Mutating an antibody Fv against a TrmB family regulator

The target is a TrmB family transcriptional regulator from Eubacteriales: MKAQFITAEEVQDVLGVSRSKAYQIVQGMNRELKAQGFITISGKCPIAYFRKKFYGLEFDQNDRITPAPCSA

The starting Fv, with VH and VL each numbered sequentially: VH: QVQLVQSGAEVKKPGASVKLSCKASGFTFTDYNISWVRQAPGQGLEWMGEILPEYNTPNYAQKFQGRVTITADTSTSTAYMELSSLRSEDTAVYYCARDALYYSSSPPFGITFLFDSWGQGTLVTVSS VL: DIQMTQSPSSLSASVGDKVTITCHASQGIGGALAWYQQKPGKAPKPLIYAASNLQSGVPSRFSGGGSGADYTLTISSLQPEDFATYYCQQNGKDPDTFGQGTKVEIK

Co-folded model of the target and the binder:
Amino acid sequence: MKAQFITAEEVQDVLGVSRSKAYQIVQGMNRELKAQGFITISGKCPIAYFRKKFYGLEFDQNDRITPAPCSA
Amino acid sequence: QVQLVQSGAEVKKPGASVKLSCKASGFTFTDYNISWVRQAPGQGLEWMGEILPEYNTPNYAQKFQGRVTITADTSTSTAYMELSSLRSEDTAVYYCARDALYYSSSPPFGITFLFDSWGQGTLVTVSS
Amino acid sequence: DIQMTQSPSSLSASVGDKVTITCHASQGIGGALAWYQQKPGKAPKPLIYAASNLQSGVPSRFSGGGSGADYTLTISSLQPEDFATYYCQQNGKDPDTFGQGTKVEIK
């Protein structure tokens, strides 16, 4: 089964932001989903929603995030 | 109305510690990183560190590691910054700022941040 | 740490002039760049986020641009209230870092 969630720790690793910023990102996405009537889980968010917000990131065949190739 | 109200000016001797407060109102305190930024007289802005209050996750600039402690009290919506072993070069205005999450719609899409609200600043003077 | 270098350090200009301030990052920051305005005795004020997006309430004479490691702030027609010091900040990589500032003075 493909991964369904991304954790704050995974966000930190992929983006290179601080731990506190990574948690803030996940928290913010979950706040948006909660406002739309979805049930959310603290510390992670649906990977499909994260994908919508980070178009430049690449995903492997298991929906794992890889950093996008550098481009000008 | 988003506000960050800081504690009053301090005068300290070298070797002492100072603990500054930053009281938040007009927003959900636990949803935002609070950063501390200082500015020595006639100098630029220097980022010191941050905290996300809900998770109590401080992060410090390397320069201040070991001397700075940033905390948050969610019951009073107040962030604190303590700086120890003060020296004359620590004389500065110390700001707290709310670090807000913003979305870029331009490729590459991403999440970015902005210090979109600042406290009024607290002058700390270190002199013998 | 990502070093942010602003140019020029200061400039003198007249009301109505076009002003351009540059900000160079020591590595690419993917557009994670903010601009702030600071007047003497006051806290910094946000102007621009994500390199080119104006914060609410910021006059349209301000614009931002750039990508990768090189960014600009432009004031198309300088007004008396625009005489201030301007700072860039990268917030895409830990730790956050500021440029040294650019002071814009009346000629």
């Amino acid at each position: 089964m493909k991964a369904q969630f991304i954790t704050a720790e995974e966000v930190q690793d992929v983006l290179g932001v601080s731990r506190s910023k990574a948690y803030q990102i996940v928290q913010g996405m979950n706040r948006e989903l909660k406002a739309q009537g979805f049930i959310t889980i603290s510390g992670k968010c649906p990977i499909a929603y994260f994908r919508k917000k980070f178009y430049g990131l690449e995903f492997d065949q298991n929906d794992r995030i890889t950093p996008a190739p550098c481009s000008a | 109305q988003v506000q960050l109200v800081q504690s009053g000016a301090e005068v300290k001797k070298p070797g002492a510690s100072v603990k500054l407060s930053c009281k938040a109102s007009g927003f959900t305190f636990t949803d935002y990183n609070i950063s501390w930024v200082r500015q020595a007289p006639g100098q630029g802005l220097e980022w010191m560190g941050e905290i996300l209050p809900e998770y109590n996750t401080p992060n410090y600039a390397q320069k201040f590691q070991g001397r700075v402690t940033i905390t948050a009290d969610t019951s009073t919506s107040t962030a604190y910054m303590e700086l120890s072993s003060l020296r004359s070069e620590d004389t500065a205005v110390y700001y707290c700022a709310r670090d807000a999450l913003y979305y870029s719609s331009s490729p590459p899409f991403g999440i970015t941040f902005l210090f979109d609200s600042w406290g009024q600043g607290t002058l700390v003077t270190v002199s013998s | 740490d990502i070093q942010m270098t602003q140019s020029p350090s200061s400039l003198s200009a007249s009301v109505g002039d076009k002003v351009t301030i540059t900000c160079h990052a020591s590595q690419g920051i993917g557009g994670a760049l903010a601009w702030y305005q600071q007047k003497p005795g006051k806290a910094p004020k946000p102007l621009i986020y994500a390199a080119s997006n104006l914060q609410s309430g910021v006059p349209s004479r301000f614009s931002g641009g750039g990508s990768g490691a090189d960014y600009t702030l432009t004031i198309s027609s300088l007004q008396p209230e625009d005489f201030a010091t301007y700072y860039c900040q990268q917030n895409g990589k830990d730790p956050d870092t500021f440029g040294q500032g650019t002071k814009v003075e009346i000629k």

All structures and binding effects here come from a prediction model, so treat them as plausible estimates rather than measurements.

Trial 1 combines VH I111T and F113L in CDR-H3. The isoleucine rests against target Ile25 and Phe54, and the phenylalanine against target Lys21, Gln24 and Ile25. The result is a large predicted loss, with no reliable placement of the Fv. Shrinking both side chains probably strips too much hydrophobic cover from target Ile25. The starting design remains the current lead.

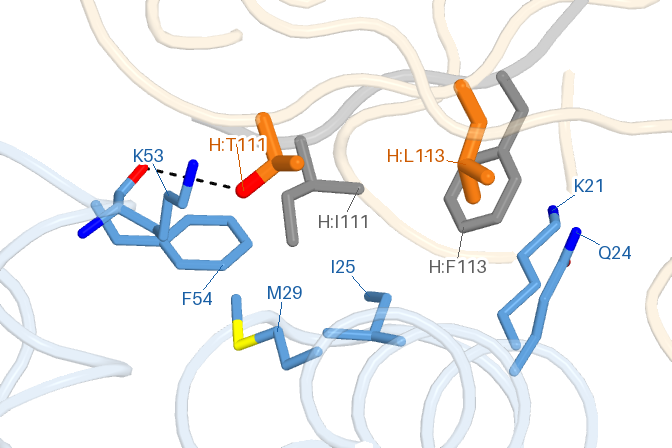
VH I111T and F113L near target Lys21, Ile25 and Phe54, with old side chains gray, new ones orange and target residues blue. Each close-up shows one of several predicted models, with close polar atoms joined by dashes; the text counts only contacts that most of the models share.

Trial 2 makes VH N33D, L101F and Y103N. VH Asn33 hydrogen-bonds to target Gln24 and the Ser20 backbone, VH Leu101 touches target Ile25, and VH Tyr103 meets target Glu32 and Lys53. A large loss is predicted. The complex is too uncertain for its contacts to implicate any one mutation.

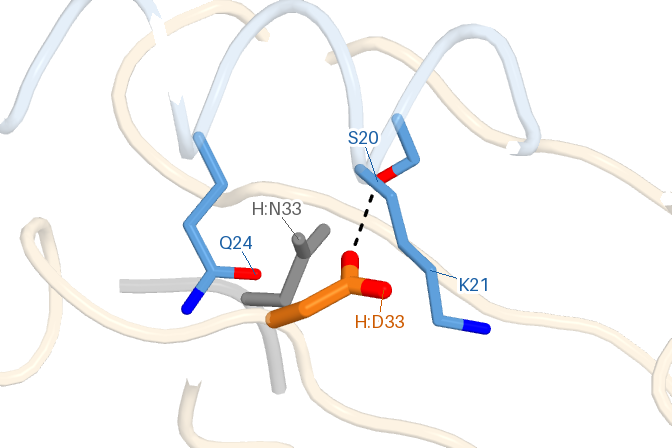
VH N33D beside target Ser20, Lys21 and Gln24.

Trial 3 tests VH F113A alone, removing the ring that lies across target Lys21, Gln24 and Ile25. This brings a large predicted loss. No dependable binding mode remains, suggesting that a methyl group cannot replace the ring's broad contact with this helix.

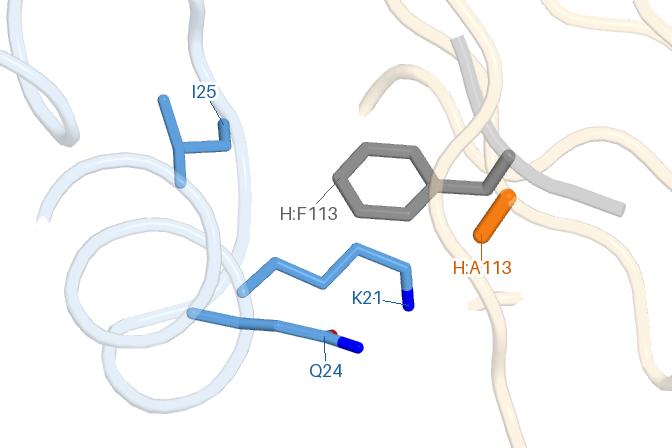
VH F113A with target Lys21, Gln24 and Ile25.

Trial 4 pairs VH T30V with VL G92Y. The threonine's backbone hydrogen-bonds to target Gln27, while the glycine only grazes target Leu15, Gly16 and Val17. The pair gives a predicted loss. Neither new side chain adds a contact, while VH Phe109 leaves target Tyr55 and VH Ile111 leaves target Ile25, so the cost may be indirect.

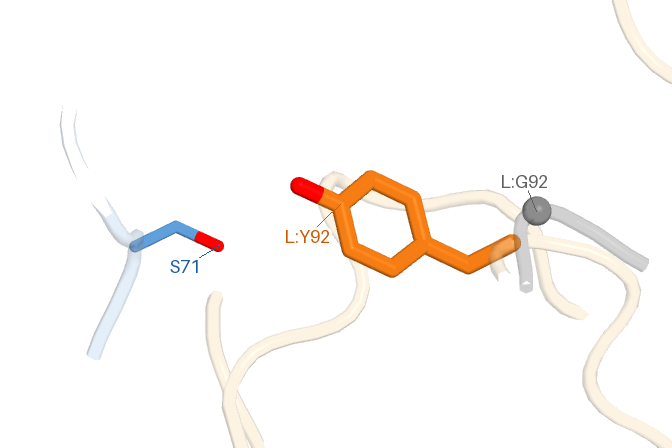
VL G92Y, shown with target Ser71.

Trial 5 returns to the ring covering target Lys21, Gln24 and Ile25 with VH F113T. The model predicts a loss, milder than with alanine. Threonine touches and hydrogen-bonds to target Lys21, which may partly compensate, but neither it nor VH Ile111 now reaches target Ile25.

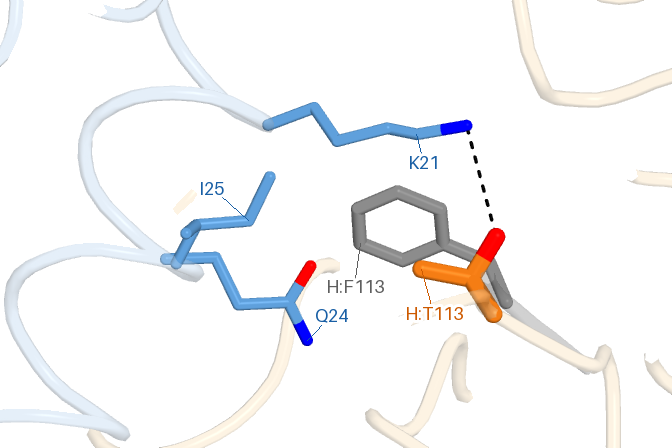
VH F113T against target Lys21, Gln24 and Ile25.

Trial 6 combines VH E50Y, VH I111D and VL G92Q. The glutamate forms a salt bridge with target Lys21, the isoleucine contacts target Ile25 and Phe54, and the glycine skims the target's Gly16 loop. A large predicted loss follows, leaving no trustworthy complex. Removing a charge pair and pushing a carboxylate against hydrophobic residues are both plausible causes.

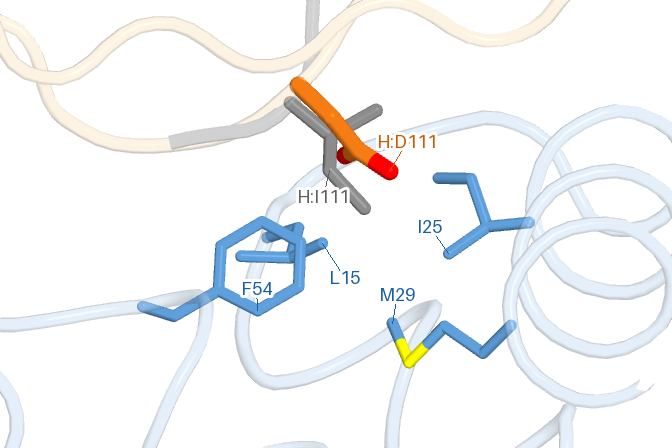
VH I111D among target Leu15, Ile25, Met29 and Phe54.

Trial 7 is VH Y32E, replacing a CDR-H1 tyrosine that just brushes target Gln24. Predicted binding is essentially unchanged, and the mutation is not kept. The glutamate hydrogen-bonds to target Gln24, but VH Glu50 loses its salt bridge to target Lys21, perhaps cancelling the benefit.

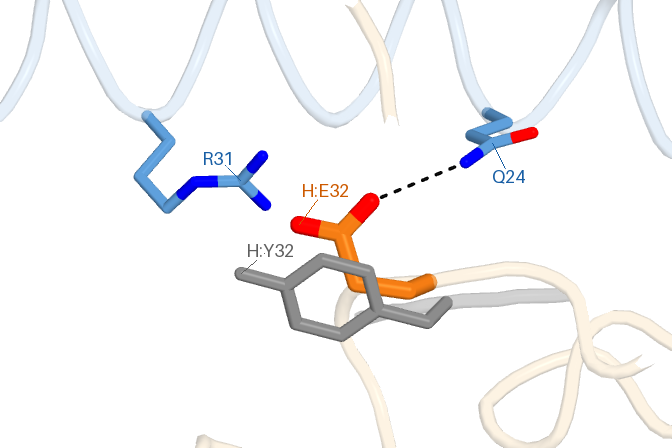
VH Y32E near target Gln24 and Arg31.

Trial 8 makes VH Y55W in CDR-H2, where tyrosine leans on target Tyr23 and hydrogen-bonds to target Ser42. The prediction is about level, so the starting design stays. Tryptophan spreads over target Tyr23, Ser42 and Gly43 and bonds to target Gln27, while VH Glu54 gives up its own bond to that glutamine. It looks like an even trade.

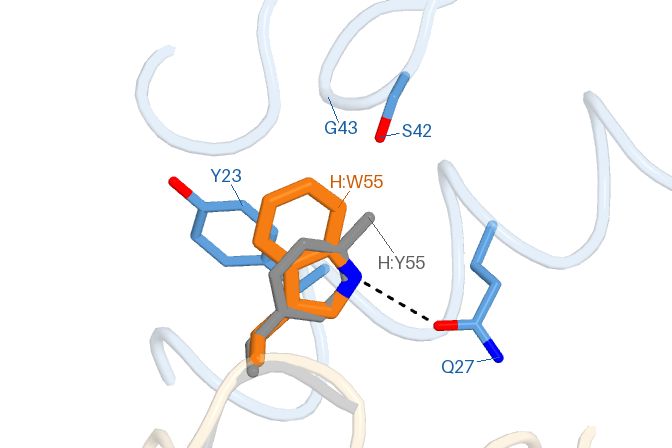
VH Y55W with target Tyr23, Gln27, Ser42 and Gly43.

Trial 9 pairs VH L52N with VH D99L. The leucine sits against target Tyr23 and Gln24, and the aspartate forms a salt bridge with target Lys21. Together they give a predicted gain, and this variant becomes the current lead. VH Asn52 touches target Ser20 and Tyr23 and hydrogen-bonds to target Gln27. VH Leu99 lies along target Lys21 and keeps the backbone bond to target Gln24. An amide may suit the polar helix face, and leucine the lysine's aliphatic stem, but their contributions cannot be separated. Elsewhere, VH Tyr103 loses its hydrogen bond to target Glu32.

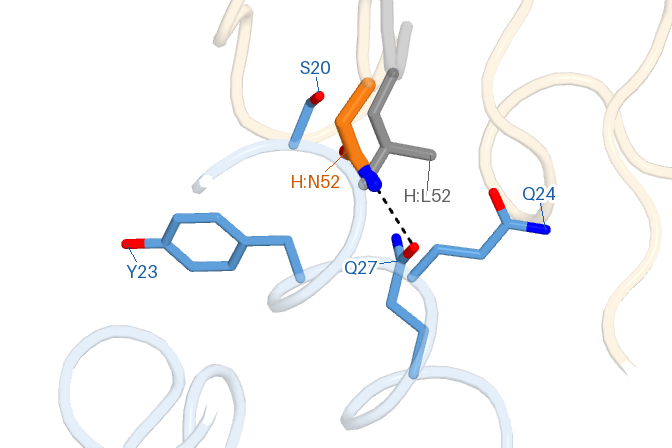
VH L52N beside target Ser20, Tyr23, Gln24 and Gln27.

Trial 10, VH Y103F, removes the hydroxyl from a ring that now rests only on target Met29. A gain is predicted, and the mutation joins the current lead. Phenylalanine contacts target Gly28, Met29, Glu32 and Lys53. With no unpaired hydroxyl to accommodate, the ring can probably settle closer.

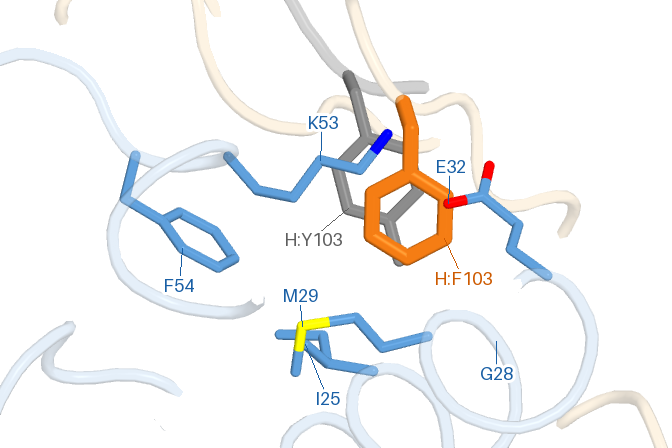
VH Y103F among target Gly28, Met29, Glu32 and Lys53.

Trial 11 makes VH N33L and G110Y. The asparagine hydrogen-bonds to target Ser20 and Gln24, and the glycine shares a backbone hydrogen bond with target Lys53. The predicted loss is large. Leucine touches target Ser20, Lys21 and Gln24 without those bonds, and the tyrosine finds no stable partner. Lost polar anchoring at either site could explain it.

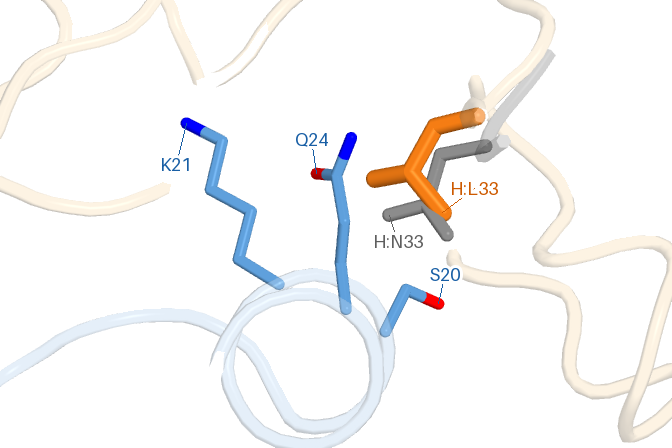
VH N33L with target Ser20, Lys21 and Gln24.

Trial 12 combines VH L99Y and F113Q. Both old residues contact target Lys21, and the phenylalanine also covers target Ile25. This comes out as a predicted loss. The Fv shifts, with the tyrosine hydrogen-bonding to target Lys21 and the glutamine hardly reaching it. VH Ile111 slips off target Ile25, again suggesting that the phenylalanine supports the neighboring packing.

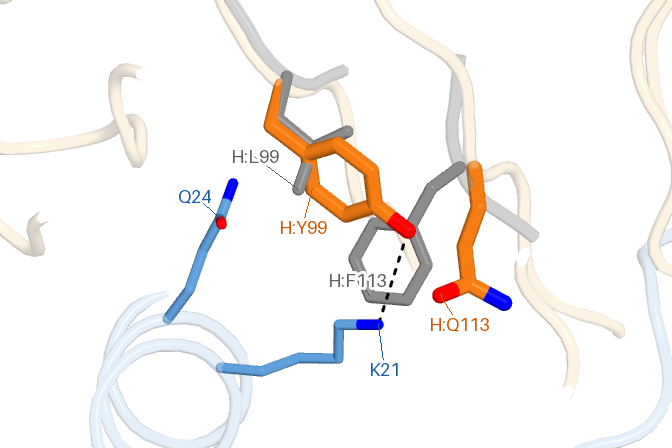
VH L99Y and F113Q near target Lys21 and Gln24, with the old binder overlaid on the new pose.

Trial 13 makes VH I111D, VL G92P and VL D94Y. The isoleucine meets target Ile25 and Phe54, the glycine grazes target Leu15, and the aspartate lies along target Val17 and Ser18, its backbone bonded to target Gly16. The model returns a large predicted loss and cannot settle on a complex. As in trial 6, charge on the hydrophobic patch is a suspect, though CDR-L3 may also be distorted.

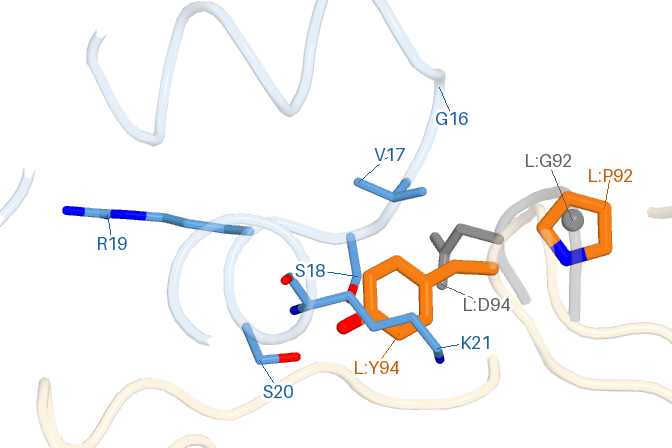
VL D94Y and G92P near target Gly16, Val17 and Ser18, with the variant overlaid on the earlier design's pose.

Trial 14 combines VH Y55W, T57I and F115L. The tyrosine contacts target Tyr23, Gln27, Ser42 and Gly43, the threonine touches target Arg19 and Tyr23, and the phenylalanine has no consistent target contact. The outcome is a predicted gain, and all three enter the current lead. Tryptophan replaces hydrogen bonds to target Ser42 and Gly43 with packing, isoleucine adds target Ser20 to the threonine's contacts, and leucine stays off the target. More nonpolar surface around target Tyr23 may help.

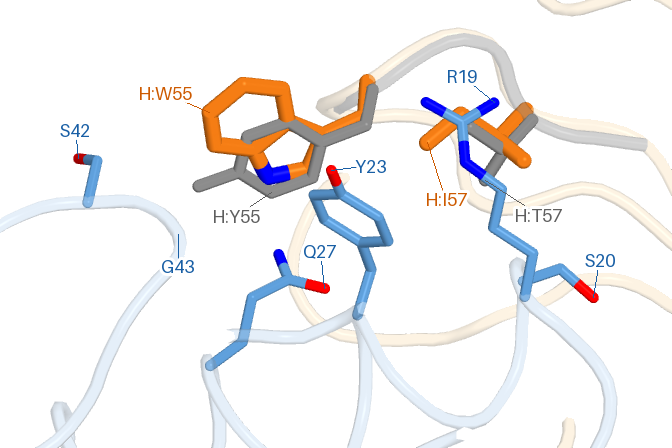
VH Y55W and T57I with target Arg19, Ser20, Tyr23, Ser42 and Gly43.

Trial 15 is the reversion VH W55Y, replacing the indole that covers target Tyr23, Ser42 and Gly43. The prediction hardly moves, and tryptophan stays. Tyrosine touches target Tyr23 and Gln27 and regains its bond to target Ser42. Either ring seems to serve, so the previous gain more likely came from VH T57I, F115L or both.

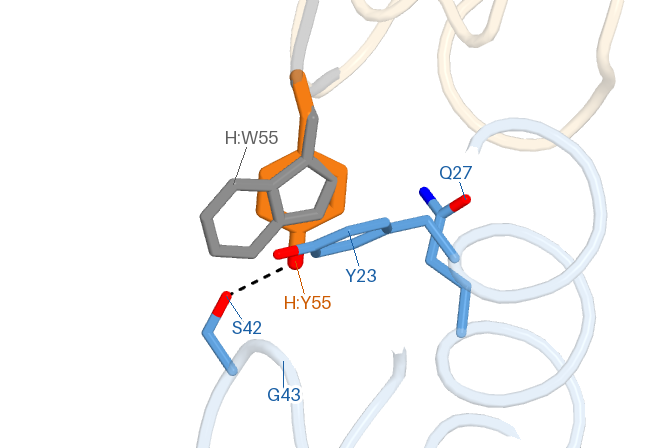
VH W55Y beside target Tyr23, Gln27, Ser42 and Gly43.

Trial 16 makes VH E50G, I57Y and A100T. The glutamate hydrogen-bonds to target Ser18 and Ser20 and pairs with target Lys21, the isoleucine covers target Arg19, Ser20 and Tyr23, and the alanine brushes target Gln24. A loss is predicted. Tyrosine gains a hydrogen bond to target Arg19 and threonine adds little, while glycine abandons the glutamate's entire network, the likeliest cost.

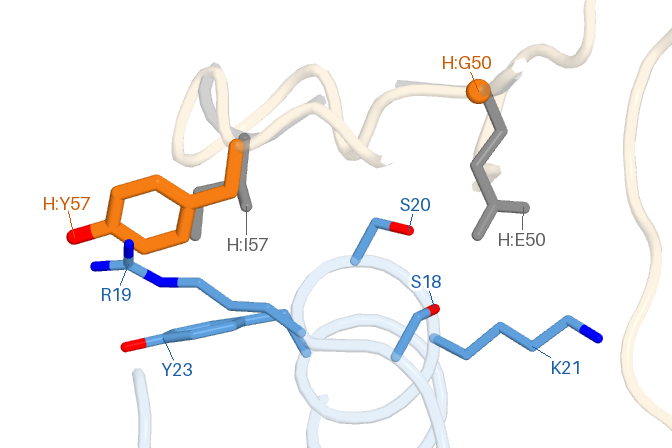
VH I57Y and E50G near target Ser18, Arg19, Ser20, Lys21 and Tyr23.

Trial 17 pairs VH N52T with VL K93L. The asparagine touches target Ser20 and bonds to target Gln27, while the lysine only skims target Leu15 and Gly16. These produce a large predicted loss. Threonine bonds to the target Ser20 backbone instead, leucine remains peripheral, and VH Asn33 loses its backbone bond to target Gln24. A weakened polar network may contribute, though the contacts do not fully explain so large a drop.

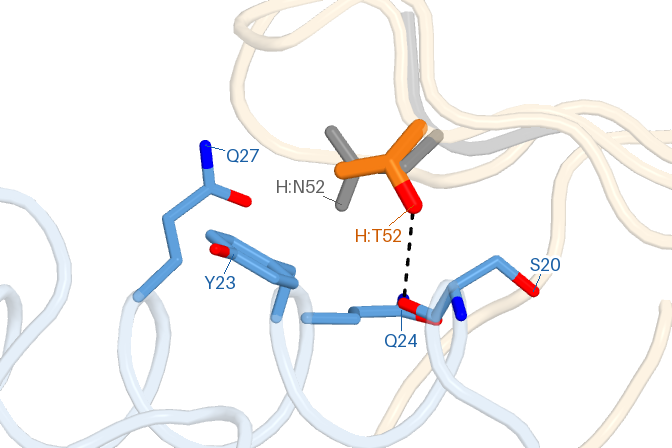
VH N52T with target Ser20, Tyr23, Gln24 and Gln27.

Trial 18 combines VH N52L, VH F103D and VL D96S. The asparagine bonds to target Gln27, the phenylalanine nestles among target Gly28, Met29, Glu32 and Lys53, and the aspartate pairs with target Lys21. The combination yields a predicted loss. Leucine returns to target Tyr23 and Gln24, and serine forfeits the salt bridge. VH Asp103 pairs with target Lys53 but sits near target Glu32, where repulsion probably offsets that attraction. Any of the three could contribute.

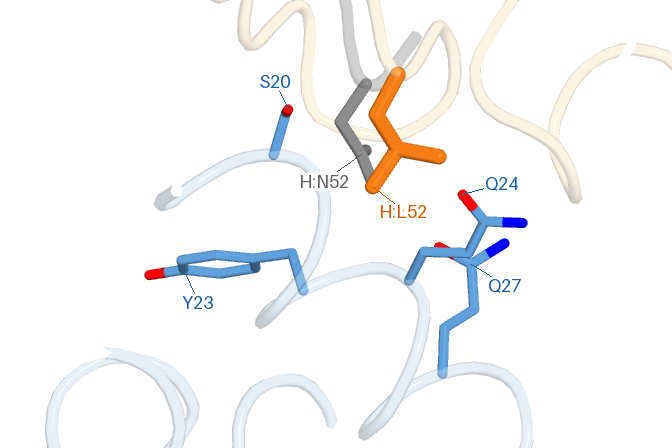
VH N52L against target Ser20, Tyr23, Gln24 and Gln27.

The best design overall comes from trial 14 and carries VH L52N, Y55W, T57I, D99L, Y103F and F115L, with VL unchanged. It shows a large predicted gain over the start, and its interface is modelled with confidence.

Its sequence is: VH: QVQLVQSGAEVKKPGASVKLSCKASGFTFTDYNISWVRQAPGQGLEWMGEINPEWNIPNYAQKFQGRVTITADTSTSTAYMELSSLRSEDTAVYYCARLALYFSSSPPFGITFLLDSWGQGTLVTVSS VL: DIQMTQSPSSLSASVGDKVTITCHASQGIGGALAWYQQKPGKAPKPLIYAASNLQSGVPSRFSGGGSGADYTLTISSLQPEDFATYYCQQNGKDPDTFGQGTKVEIK

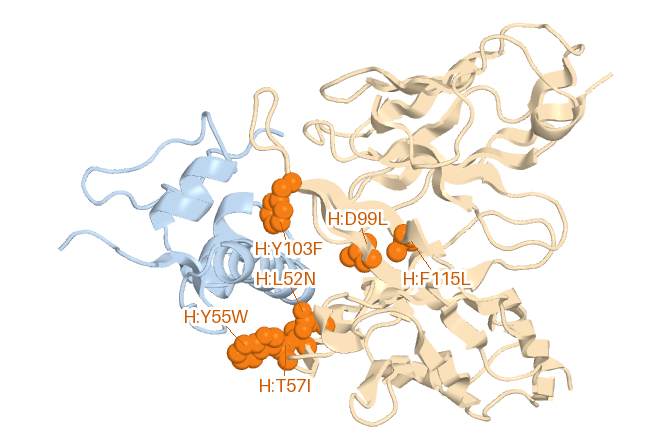
The whole final complex, with the target pale blue, the binder pale orange and side chains that differ from the start as orange spheres.

The predictions favor hydrophobic CDR-H3 side chains around target Ile25, Met29 and Phe54, namely VH Phe113, Ile111 and Phe103. Single mutations support both phenylalanines, whereas the isoleucine was only changed alongside other residues. Around target Tyr23, they accept tyrosine or tryptophan at VH 55, probably helped by VH Ile57.

Along target Ser20, Gln24 and Gln27, they favor the hydrogen-bonding amides of VH Asn33 and Asn52. Target Lys21 appears best served by two carboxylates, VH Glu50 and VL Asp96, with VH Leu99 against its stem, although these preferences all rest on combined mutations. The predictions argue against shrinking VH Phe113, putting polar or charged residues at VH 103 or 111, and replacing those two amides or two carboxylates.